Designing an antibody Fv against a RelE/ParE family toxin

A phenylalanine, next to a leucine in a loop, is the most distinctive residue of this site, which also takes in nearby strands and the end of a helix. The target is a type II toxin-antitoxin system RelE/ParE family toxin from an Erysipelotrichia bacterium, possibly just one domain of it.

Target sequence: MNFRVYFSKYAYQQLNQLEEANRVLLLGWLKKNLEGTNAPRLLGHPLKNILFGHYKFVVGRFRLLILIEDKKLVVLKINETK

Starting Fv: VH: QVQLQQSGADLVRPGASVKLSCTASGFDIEQHFMHWVKQRPEQGLEWIGRIYPGVGLIKYAPKFQDKATLTADTSSNTAYLQLSSLTSEDTAVYYCGRQEATISWGQGTTLTVSS VL: DIVMTQSQKLMSTSVGDRVSITCKASQIVGSYLAWYQQKPGQSPKPLIYLASNRQTGVPDRFTGSGSGTDFTLTINNVQSDDLADYFCLQMSTSIYTFGAGTKLELK

In silico complex, binder last:
Amino acid sequence: MNFRVYFSKYAYQQLNQLEEANRVLLLGWLKKNLEGTNAPRLLGHPLKNILFGHYKFVVGRFRLLILIEDKKLVVLKINETK
Amino acid sequence: QVQLQQSGADLVRPGASVKLSCTASGFDIEQHFMHWVKQRPEQGLEWIGRIYPGVGLIKYAPKFQDKATLTADTSSNTAYLQLSSLTSEDTAVYYCGRQEATISWGQGTTLTVSS
Amino acid sequence: DIVMTQSQKLMSTSVGDRVSITCKASQIVGSYLAWYQQKPGQSPKPLIYLASNRQTGVPDRFTGSGSGTDFTLTINNVQSDDLADYFCLQMSTSIYTFGAGTKLELK
Repeated sequence: MNFRVYFSKYAYQQLNQLEEANRVLLLGWLKKNLEGTNAPRLLGHPLKNILFGHYKFVVGRFRLLILIEDKKLVVLKINETK
Repeated sequence: QVQLQQSGADLVRPGASVKLSCTASGFDIEQHFMHWVKQRPEQGLEWIGRIYPGVGLIKYAPKFQDKATLTADTSSNTAYLQLSSLTSEDTAVYYCGRQEATISWGQGTTLTVSS
Repeated sequence: DIVMTQSQKLMSTSVGDRVSITCKASQIVGSYLAWYQQKPGQSPKPLIYLASNRQTGVPDRFTGSGSGTDFTLTINNVQSDDLADYFCLQMSTSIYTFGAGTKLELK
């Protein structure tokens, strides 16, 4: 069974507030690297200081907080490094 | 301020169902795991389960799988615990909690199941 | 399920003493452990998160230590206000479990 990418309501709102080029970049990266994967944790960095199952994914200057559980990759938050 | 306001004390008969509420202010529950725990006198805390509202991630402790149902209404910022087929063993104080690094609890709801 | 064992159910102490409350996990939980304080008629209050970090507002006489399976809450210079029940909680999987608690009382 392959993992599927989902967005929380908060992260979806953040995504829609990005400039179009950045939104396309993030969605393209997610589709290429995470959607349908059998190895969802390979590209992630576990966040041992927060909660089990939470991972940081780095996409250019963006940091994605992703919860990995039950064959789901749930994007919880999108942060941008300035 | 962050607050969790739980529904008031309830007295119910065996065999009935009850739905306990936990209304959040100062934050959106859809951005947090919301937890429920049970505490009976002379016994410790028992973790019932957790819900991430709006995403459909729900987990129950095995003991509560057939007893408890966790739901949430993000439009009213309220988490719910439904308990079915009540018995005297369900008499307890129930806490809801918001997950950060730890869980911060509401004031509790006392449920009494009595004939 | 991960069983959390607090072998000391009741501990008697005096004001000014140092007390150590232990918690042991049945399998490795890493640092995903919290400590709670509960007084009669009150909801549990978080004290320690991630095994060793004090929650905001918790006095520095409370310290958490340990990792993996063996954890300790140490209370230095016990005050009368510290008389309470103390619980550990593991959060290392999607199923959380509490220790049974340790009651701290005055001699």

All structures and binding effects here come from computation, not from measurement. Numbering is sequential along each chain rather than by an antibody scheme. Binder residues are marked VH or VL, and each candidate is made from, and compared with, the incumbent, the best design so far.

1. What follows from VL Y96→S, in CDR-L3? Predicted affinity holds steady, and the starting design remains the incumbent. The tyrosine only grazes target L51, and the serine makes no lasting contact, so there seems little to lose by removing the ring.

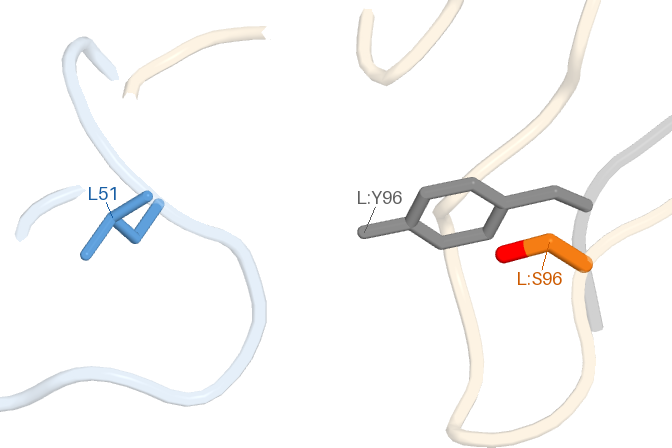
VL Y96→S beside target L51, with the old side chain gray, the new one orange and target residues blue, as in all the close-ups. Dashes in these pictures mark polar contacts in a single prediction; a bond that most other predictions lack is treated as absent in the text.

2. How does VH V55→S, in CDR-H2, fare? Predicted affinity falls, and the swap is dropped. The valine rests against target S8 and V74, whereas the serine candidate cannot be placed reliably on the toxin. A hydroxyl may be a poor neighbor for the nonpolar side chain of target V74.

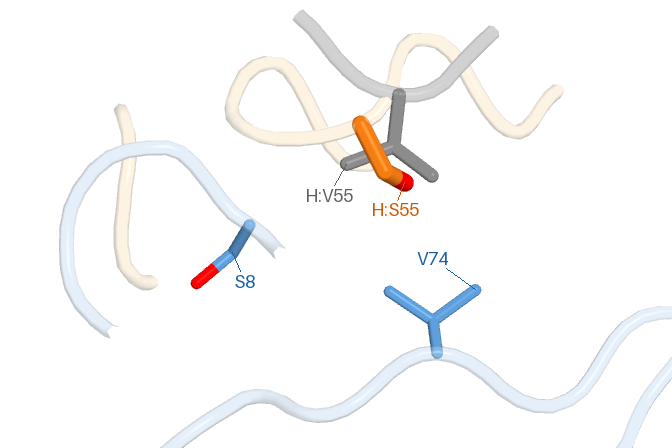
VH V55→S with target S8 and V74.

3. What about two aromatic swaps, VH Y52→F in CDR-H2 and VL Y32→H in CDR-L1? Together they are expected to hurt, so the incumbent stays. VH Y52 lies against target L76, and VL Y32 covers target L51 and F52. One swap removes a hydroxyl and the other offers a smaller, more polar ring to a greasy patch. With both made and no dependable pose, neither can be singled out.

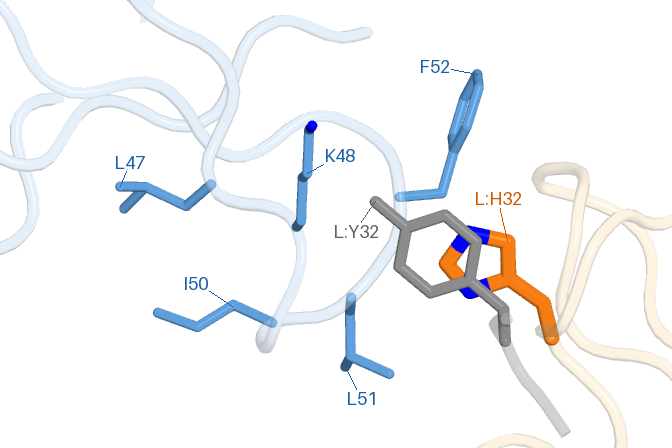
VL Y32→H with target L47, K48, I50, L51 and F52.

4. Where does VH R50→H, in CDR-H2, lead? Predicted affinity decreases, and the arginine is retained. It forms a salt bridge with target E69, while the histidine candidate has no well-defined binding position. Histidine is shorter and mostly uncharged at neutral pH, so it probably cannot replace that pairing.

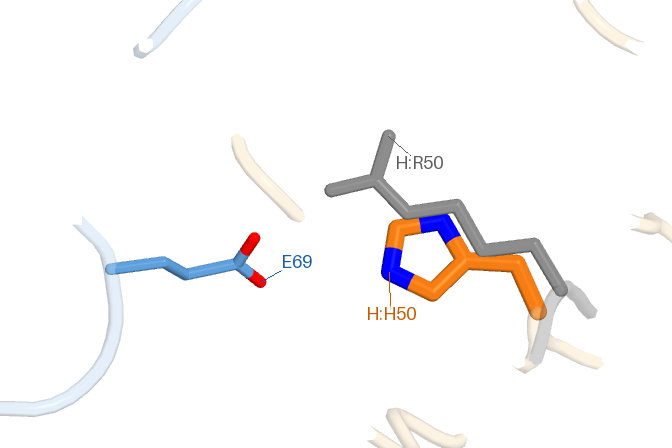
VH R50→H with target E69.

5. What is the effect of VH Q31→P, in CDR-H1? The swap is expected to hurt and is set aside. Glutamine lies against the helical Y10 of the target, and with proline the arrangement of the complex becomes uncertain. Proline removes a long polar side chain and constrains the backbone, and either could matter.

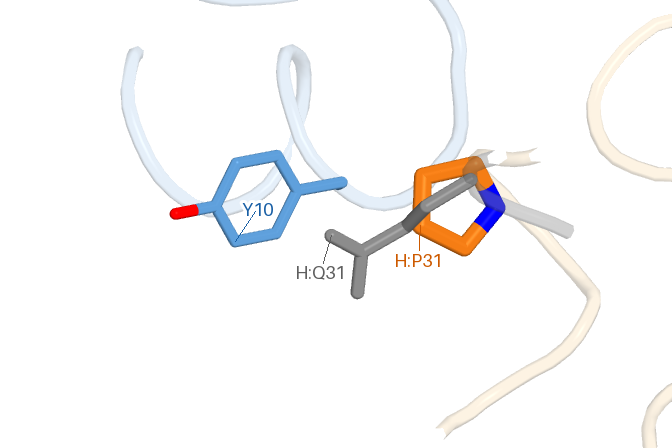
VH Q31→P with target Y10.

6. How do VL Y32→F and VL Y96→E, in CDR-L1 and CDR-L3, do together? Predicted affinity falls, leaving the incumbent in place. No trustworthy pose emerges. The first swap takes the hydroxyl off the ring covering target L51 and F52, and the second puts a charge where tyrosine brushed target L51. The tolerance of serine at VL 96 casts some suspicion on the first, but glutamate is a different test.

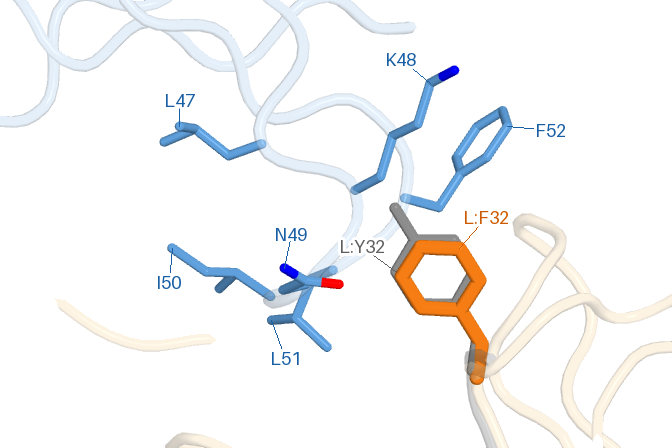
VL Y32→F with the target loop from L47 to F52.

7. What comes of VL M91→Q with VL S94→Y, both in CDR-L3? Predicted affinity rises, and this candidate becomes the incumbent. VL S94 merely skims target E69, but the tyrosine settles against target F52, G53 and E69 and hydrogen-bonds to the backbone of target I68. At VL 91, a faint contact with target F52 becomes faint contacts with target L51 and F52. A ring that supplies both surface and a hydrogen bond is the more obvious explanation, although the two swaps are not tested apart.

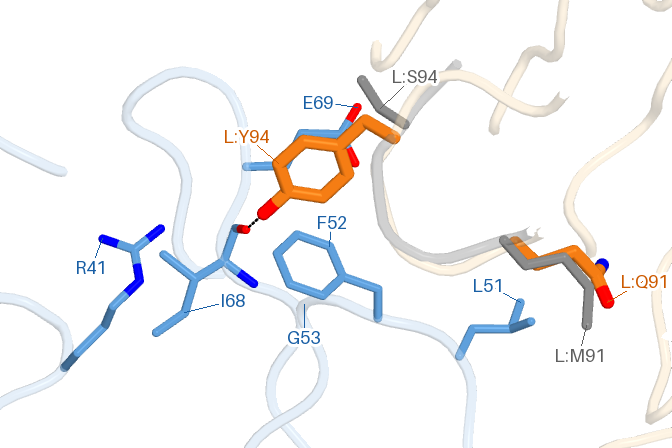
VL S94→Y and VL M91→Q with target R41, L51, F52, G53, I68 and E69.

8. And VL Y96→F, in CDR-L3? Predicted affinity is essentially unchanged, so tyrosine stays. Both rings make only glancing contact with target L51. As with serine, the result suggests that this position contributes little.

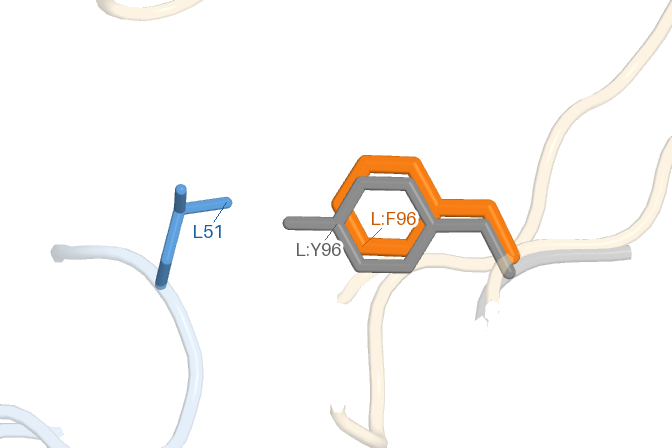
VL Y96→F with target L51.

9. What does VL T93→V do in the same loop? Predicted affinity falls sharply, and the candidate is discarded. Threonine has only a marginal contact with target F52, yet the valine version yields no reliable pose. That contact does not explain so large a loss. The two side chains are similar in shape, so the hydroxyl may help to organize the loop.

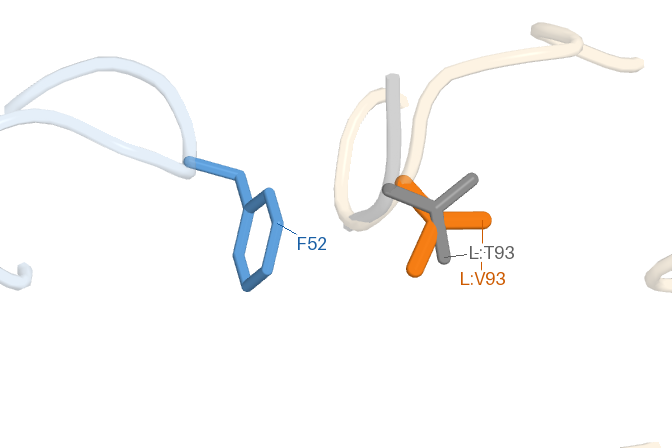
VL T93→V with target F52, the variant laid onto the earlier design's pose.

10. How does VH V55→A, in CDR-H2, compare? Predicted affinity increases, and alanine is carried forward. In the design it replaces, the valine sits against target V74 and makes a backbone hydrogen bond to target K72. Alanine rests on target S8 instead, while VH L57 now meets target V74 and VH G54 gains a backbone-to-backbone hydrogen bond with target K9. A smaller side chain apparently lets the loop reseat itself. Serine is small too and lowered predicted affinity in the starting design, so being nonpolar probably matters as well.

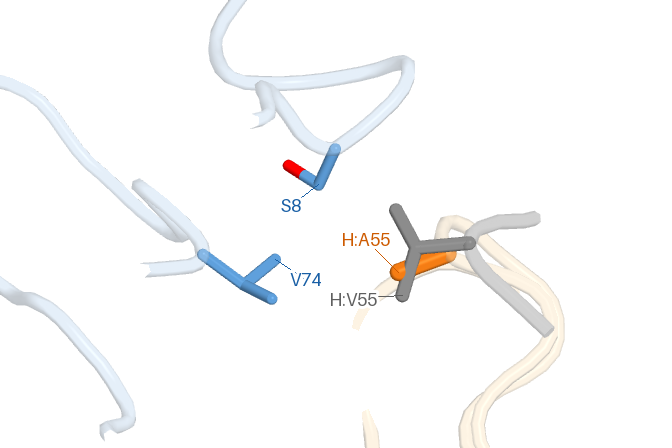
VH V55→A with target S8 and V74, the old binder laid onto the new pose.

11. What happens with VL Y94→K, in CDR-L3? Predicted affinity stays level, and the incumbent keeps its tyrosine. Lysine gives up the contacts with target F52, G53 and E69 and the hydrogen bond to target I68, but forms a salt bridge with target D70. The two kinds of interaction appear to be worth about the same here.

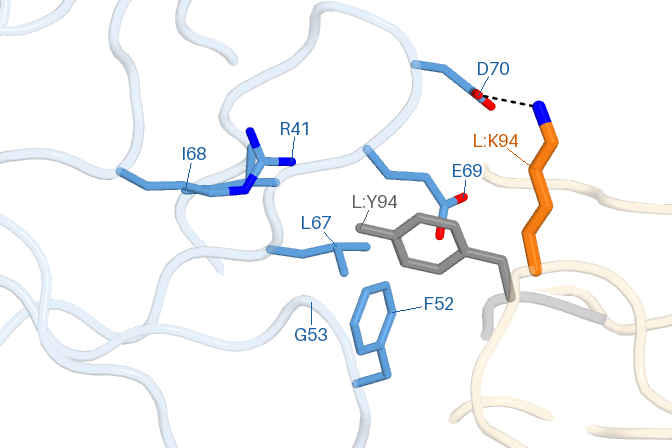
VL Y94→K with target residues including F52, G53, I68, E69 and D70.

12. How does VH E30→L in CDR-H1 combine with VL Y96→D in CDR-L3? The pair leaves predicted affinity about where it was and is not adopted. Leucine still lies along target K9 but cannot keep the glutamate's salt bridge to it. Aspartate loses the light touch on target L51, and VL Y94 slips off target G53. Unless the swaps offset each other, this salt bridge is dispensable.

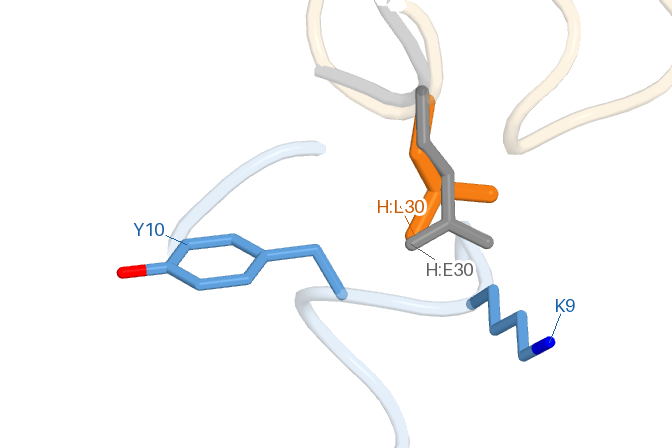
VH E30→L with target K9 and Y10.

13. What of VH Q31→L, in CDR-H1? It is expected to hurt badly, and glutamine remains. The incumbent's contact with target Y10 gives way to a complex that cannot be modelled with confidence. Leucine might seem a natural partner for an aromatic ring, but both it and proline lower predicted affinity, which suggests that glutamine's amide or its reach matters.

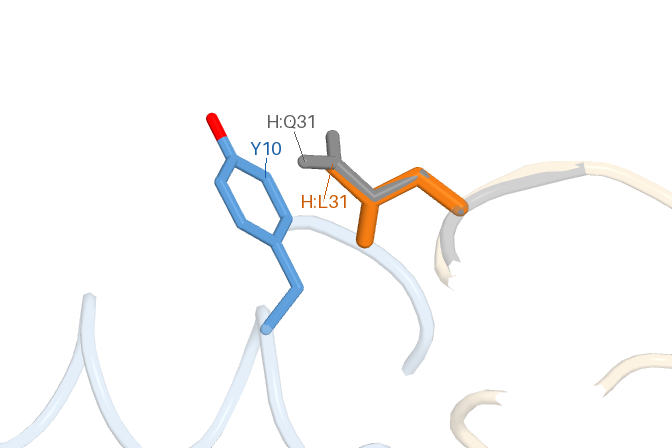
VH Q31→L with target Y10, the variant laid onto the earlier design's pose.

14. What results from VH G54→W plus VH K59→N, both in CDR-H2? Predicted affinity decreases steeply, so neither is kept. Glycine hydrogen-bonds through its backbone to target K9, and lysine lies against target E69 while forming a salt bridge with target D70. The candidate has no convincing pose. Tryptophan could crowd a close backbone approach, and asparagine lacks lysine's charge and length, so either or both may be responsible.

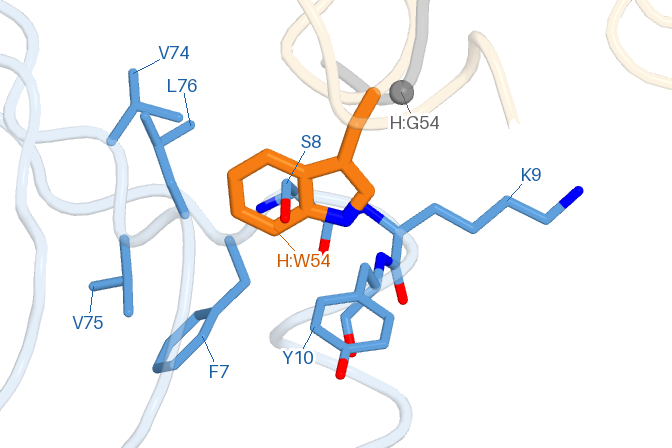
VH G54→W with target residues including S8, K9, Y10, V74 and L76, the variant laid onto the earlier design's pose.

15. How do VH L57→V in CDR-H2 and VL T93→I in CDR-L3 fare? Predicted affinity falls, and the incumbent stands. Leucine sits firmly on target V74, but the shorter valine only brushes target E69 and V74. Isoleucine, like threonine, hardly reaches target F52. Elsewhere, VH F33 loses target L51 and VL Y94 loses target G53. Looser packing could account for the decline, but so could the missing hydroxyl at VL 93.

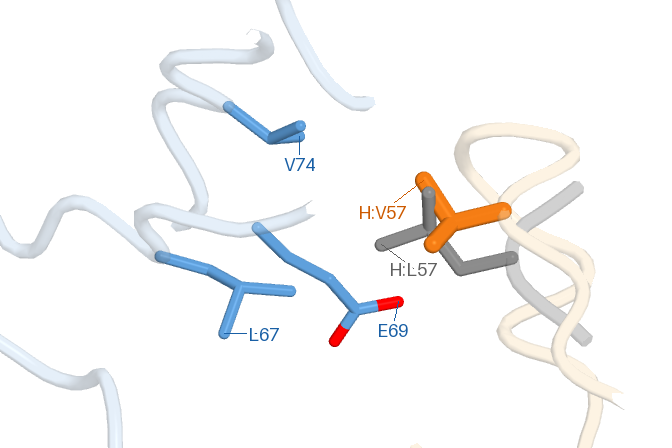
VH L57→V with target L67, E69 and V74.

16. What does VL S92→G, in CDR-L3, bring? It is expected to help, and the candidate takes over as incumbent. Serine and glycine alike only skim target F52, so the local contacts offer no explanation. The visible gain is on the other chain, where VH K59 adds a salt bridge to target E69. Glycine's backbone freedom may allow a small adjustment of the whole interface.

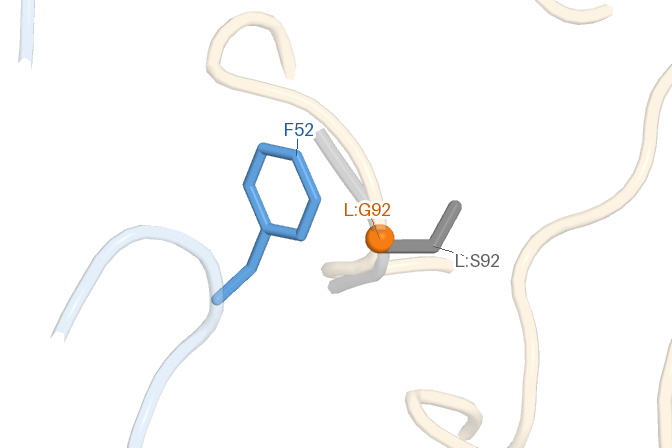
VL S92→G with target F52.

17. And VH H32→S, in CDR-H1? Predicted affinity shows no real change, and histidine is kept. Neither side chain has a steady contact with the toxin. The neighboring VH F33 picks up target H54, but that brings no evident benefit.

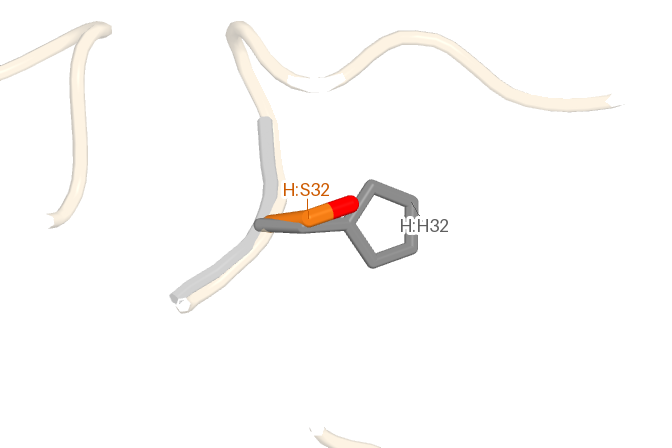
VH H32→S, with no target residue close enough to be drawn.

18. What follows from VH A55→L in CDR-H2 with VL L50→V in CDR-L2? Predicted affinity falls a long way, and both swaps are rejected. The new leucine trades target S8 for target V74 and a backbone hydrogen bond to target K72, much as VH V55 once had. VH L57 shifts from target V74 to K72, VH G54 loses its bond to target K9, and VH K59 loses its salt bridge to target E69. VL V50 keeps the contact with target N49, and VL Y32 gains a hydrogen bond to the backbone of target L47. Bulk at VH 55 plausibly undoes the reseating of the loop, though the VL swap may share the blame.

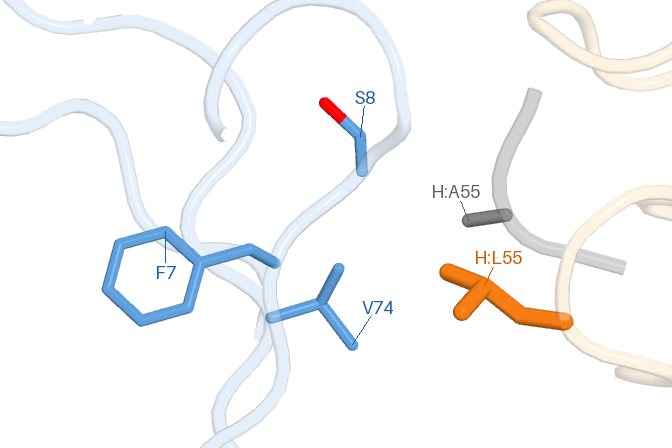
VH A55→L with target F7, S8 and V74.

The best design overall is candidate 16, which carries VH V55→A together with VL M91→Q, S92→G and S94→Y. Its predicted affinity is far higher than that of the start, and its modelled interface is moderately confident.

Final Fv: VH: QVQLQQSGADLVRPGASVKLSCTASGFDIEQHFMHWVKQRPEQGLEWIGRIYPGAGLIKYAPKFQDKATLTADTSSNTAYLQLSSLTSEDTAVYYCGRQEATISWGQGTTLTVSS VL: DIVMTQSQKLMSTSVGDRVSITCKASQIVGSYLAWYQQKPGQSPKPLIYLASNRQTGVPDRFTGSGSGTDFTLTINNVQSDDLADYFCLQQGTYIYTFGAGTKLELK

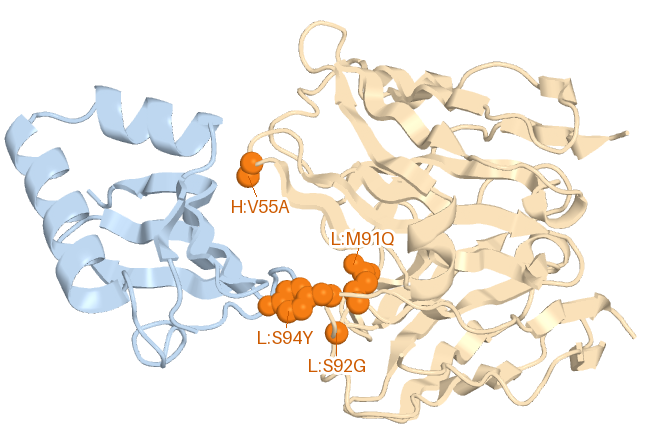
The final complex, with the target pale blue, the binder pale orange and the side chains that differ from the start as orange spheres.

So what does this target want from a binder? Around target L51 and F52, the predictions favor aromatic cover, supplied by VL Y32 and VL Y94, with VH Q99 also against target L51. At the acidic pair, target E69 and D70, they favor long positive side chains: VH R50 and VH K59, with lysine a comparable alternative at VL 94. The nonpolar strand residues, target L67, V74 and L76, are met by VH F33, L57 and Y52, although these binder positions are never varied alone. Near target S8, K9 and Y10, the preferred arrangement is a compact CDR-H2, with glycine at VH 54 and alanine at VH 55, alongside glutamine at VH 31. In CDR-L3, glycine at VL 92 and threonine at VL 93 are favored despite their slight contacts.

The predictions argue against histidine at VH 50, proline or leucine at VH 31, serine at VH 55 and valine at VL 93. On the weaker evidence of paired swaps, they also discourage bulk at VH 54 or 55, a shorter side chain at VH 57 and replacement of VL Y32. VL 96, VH 32 and probably VH 30 leave the most room for change.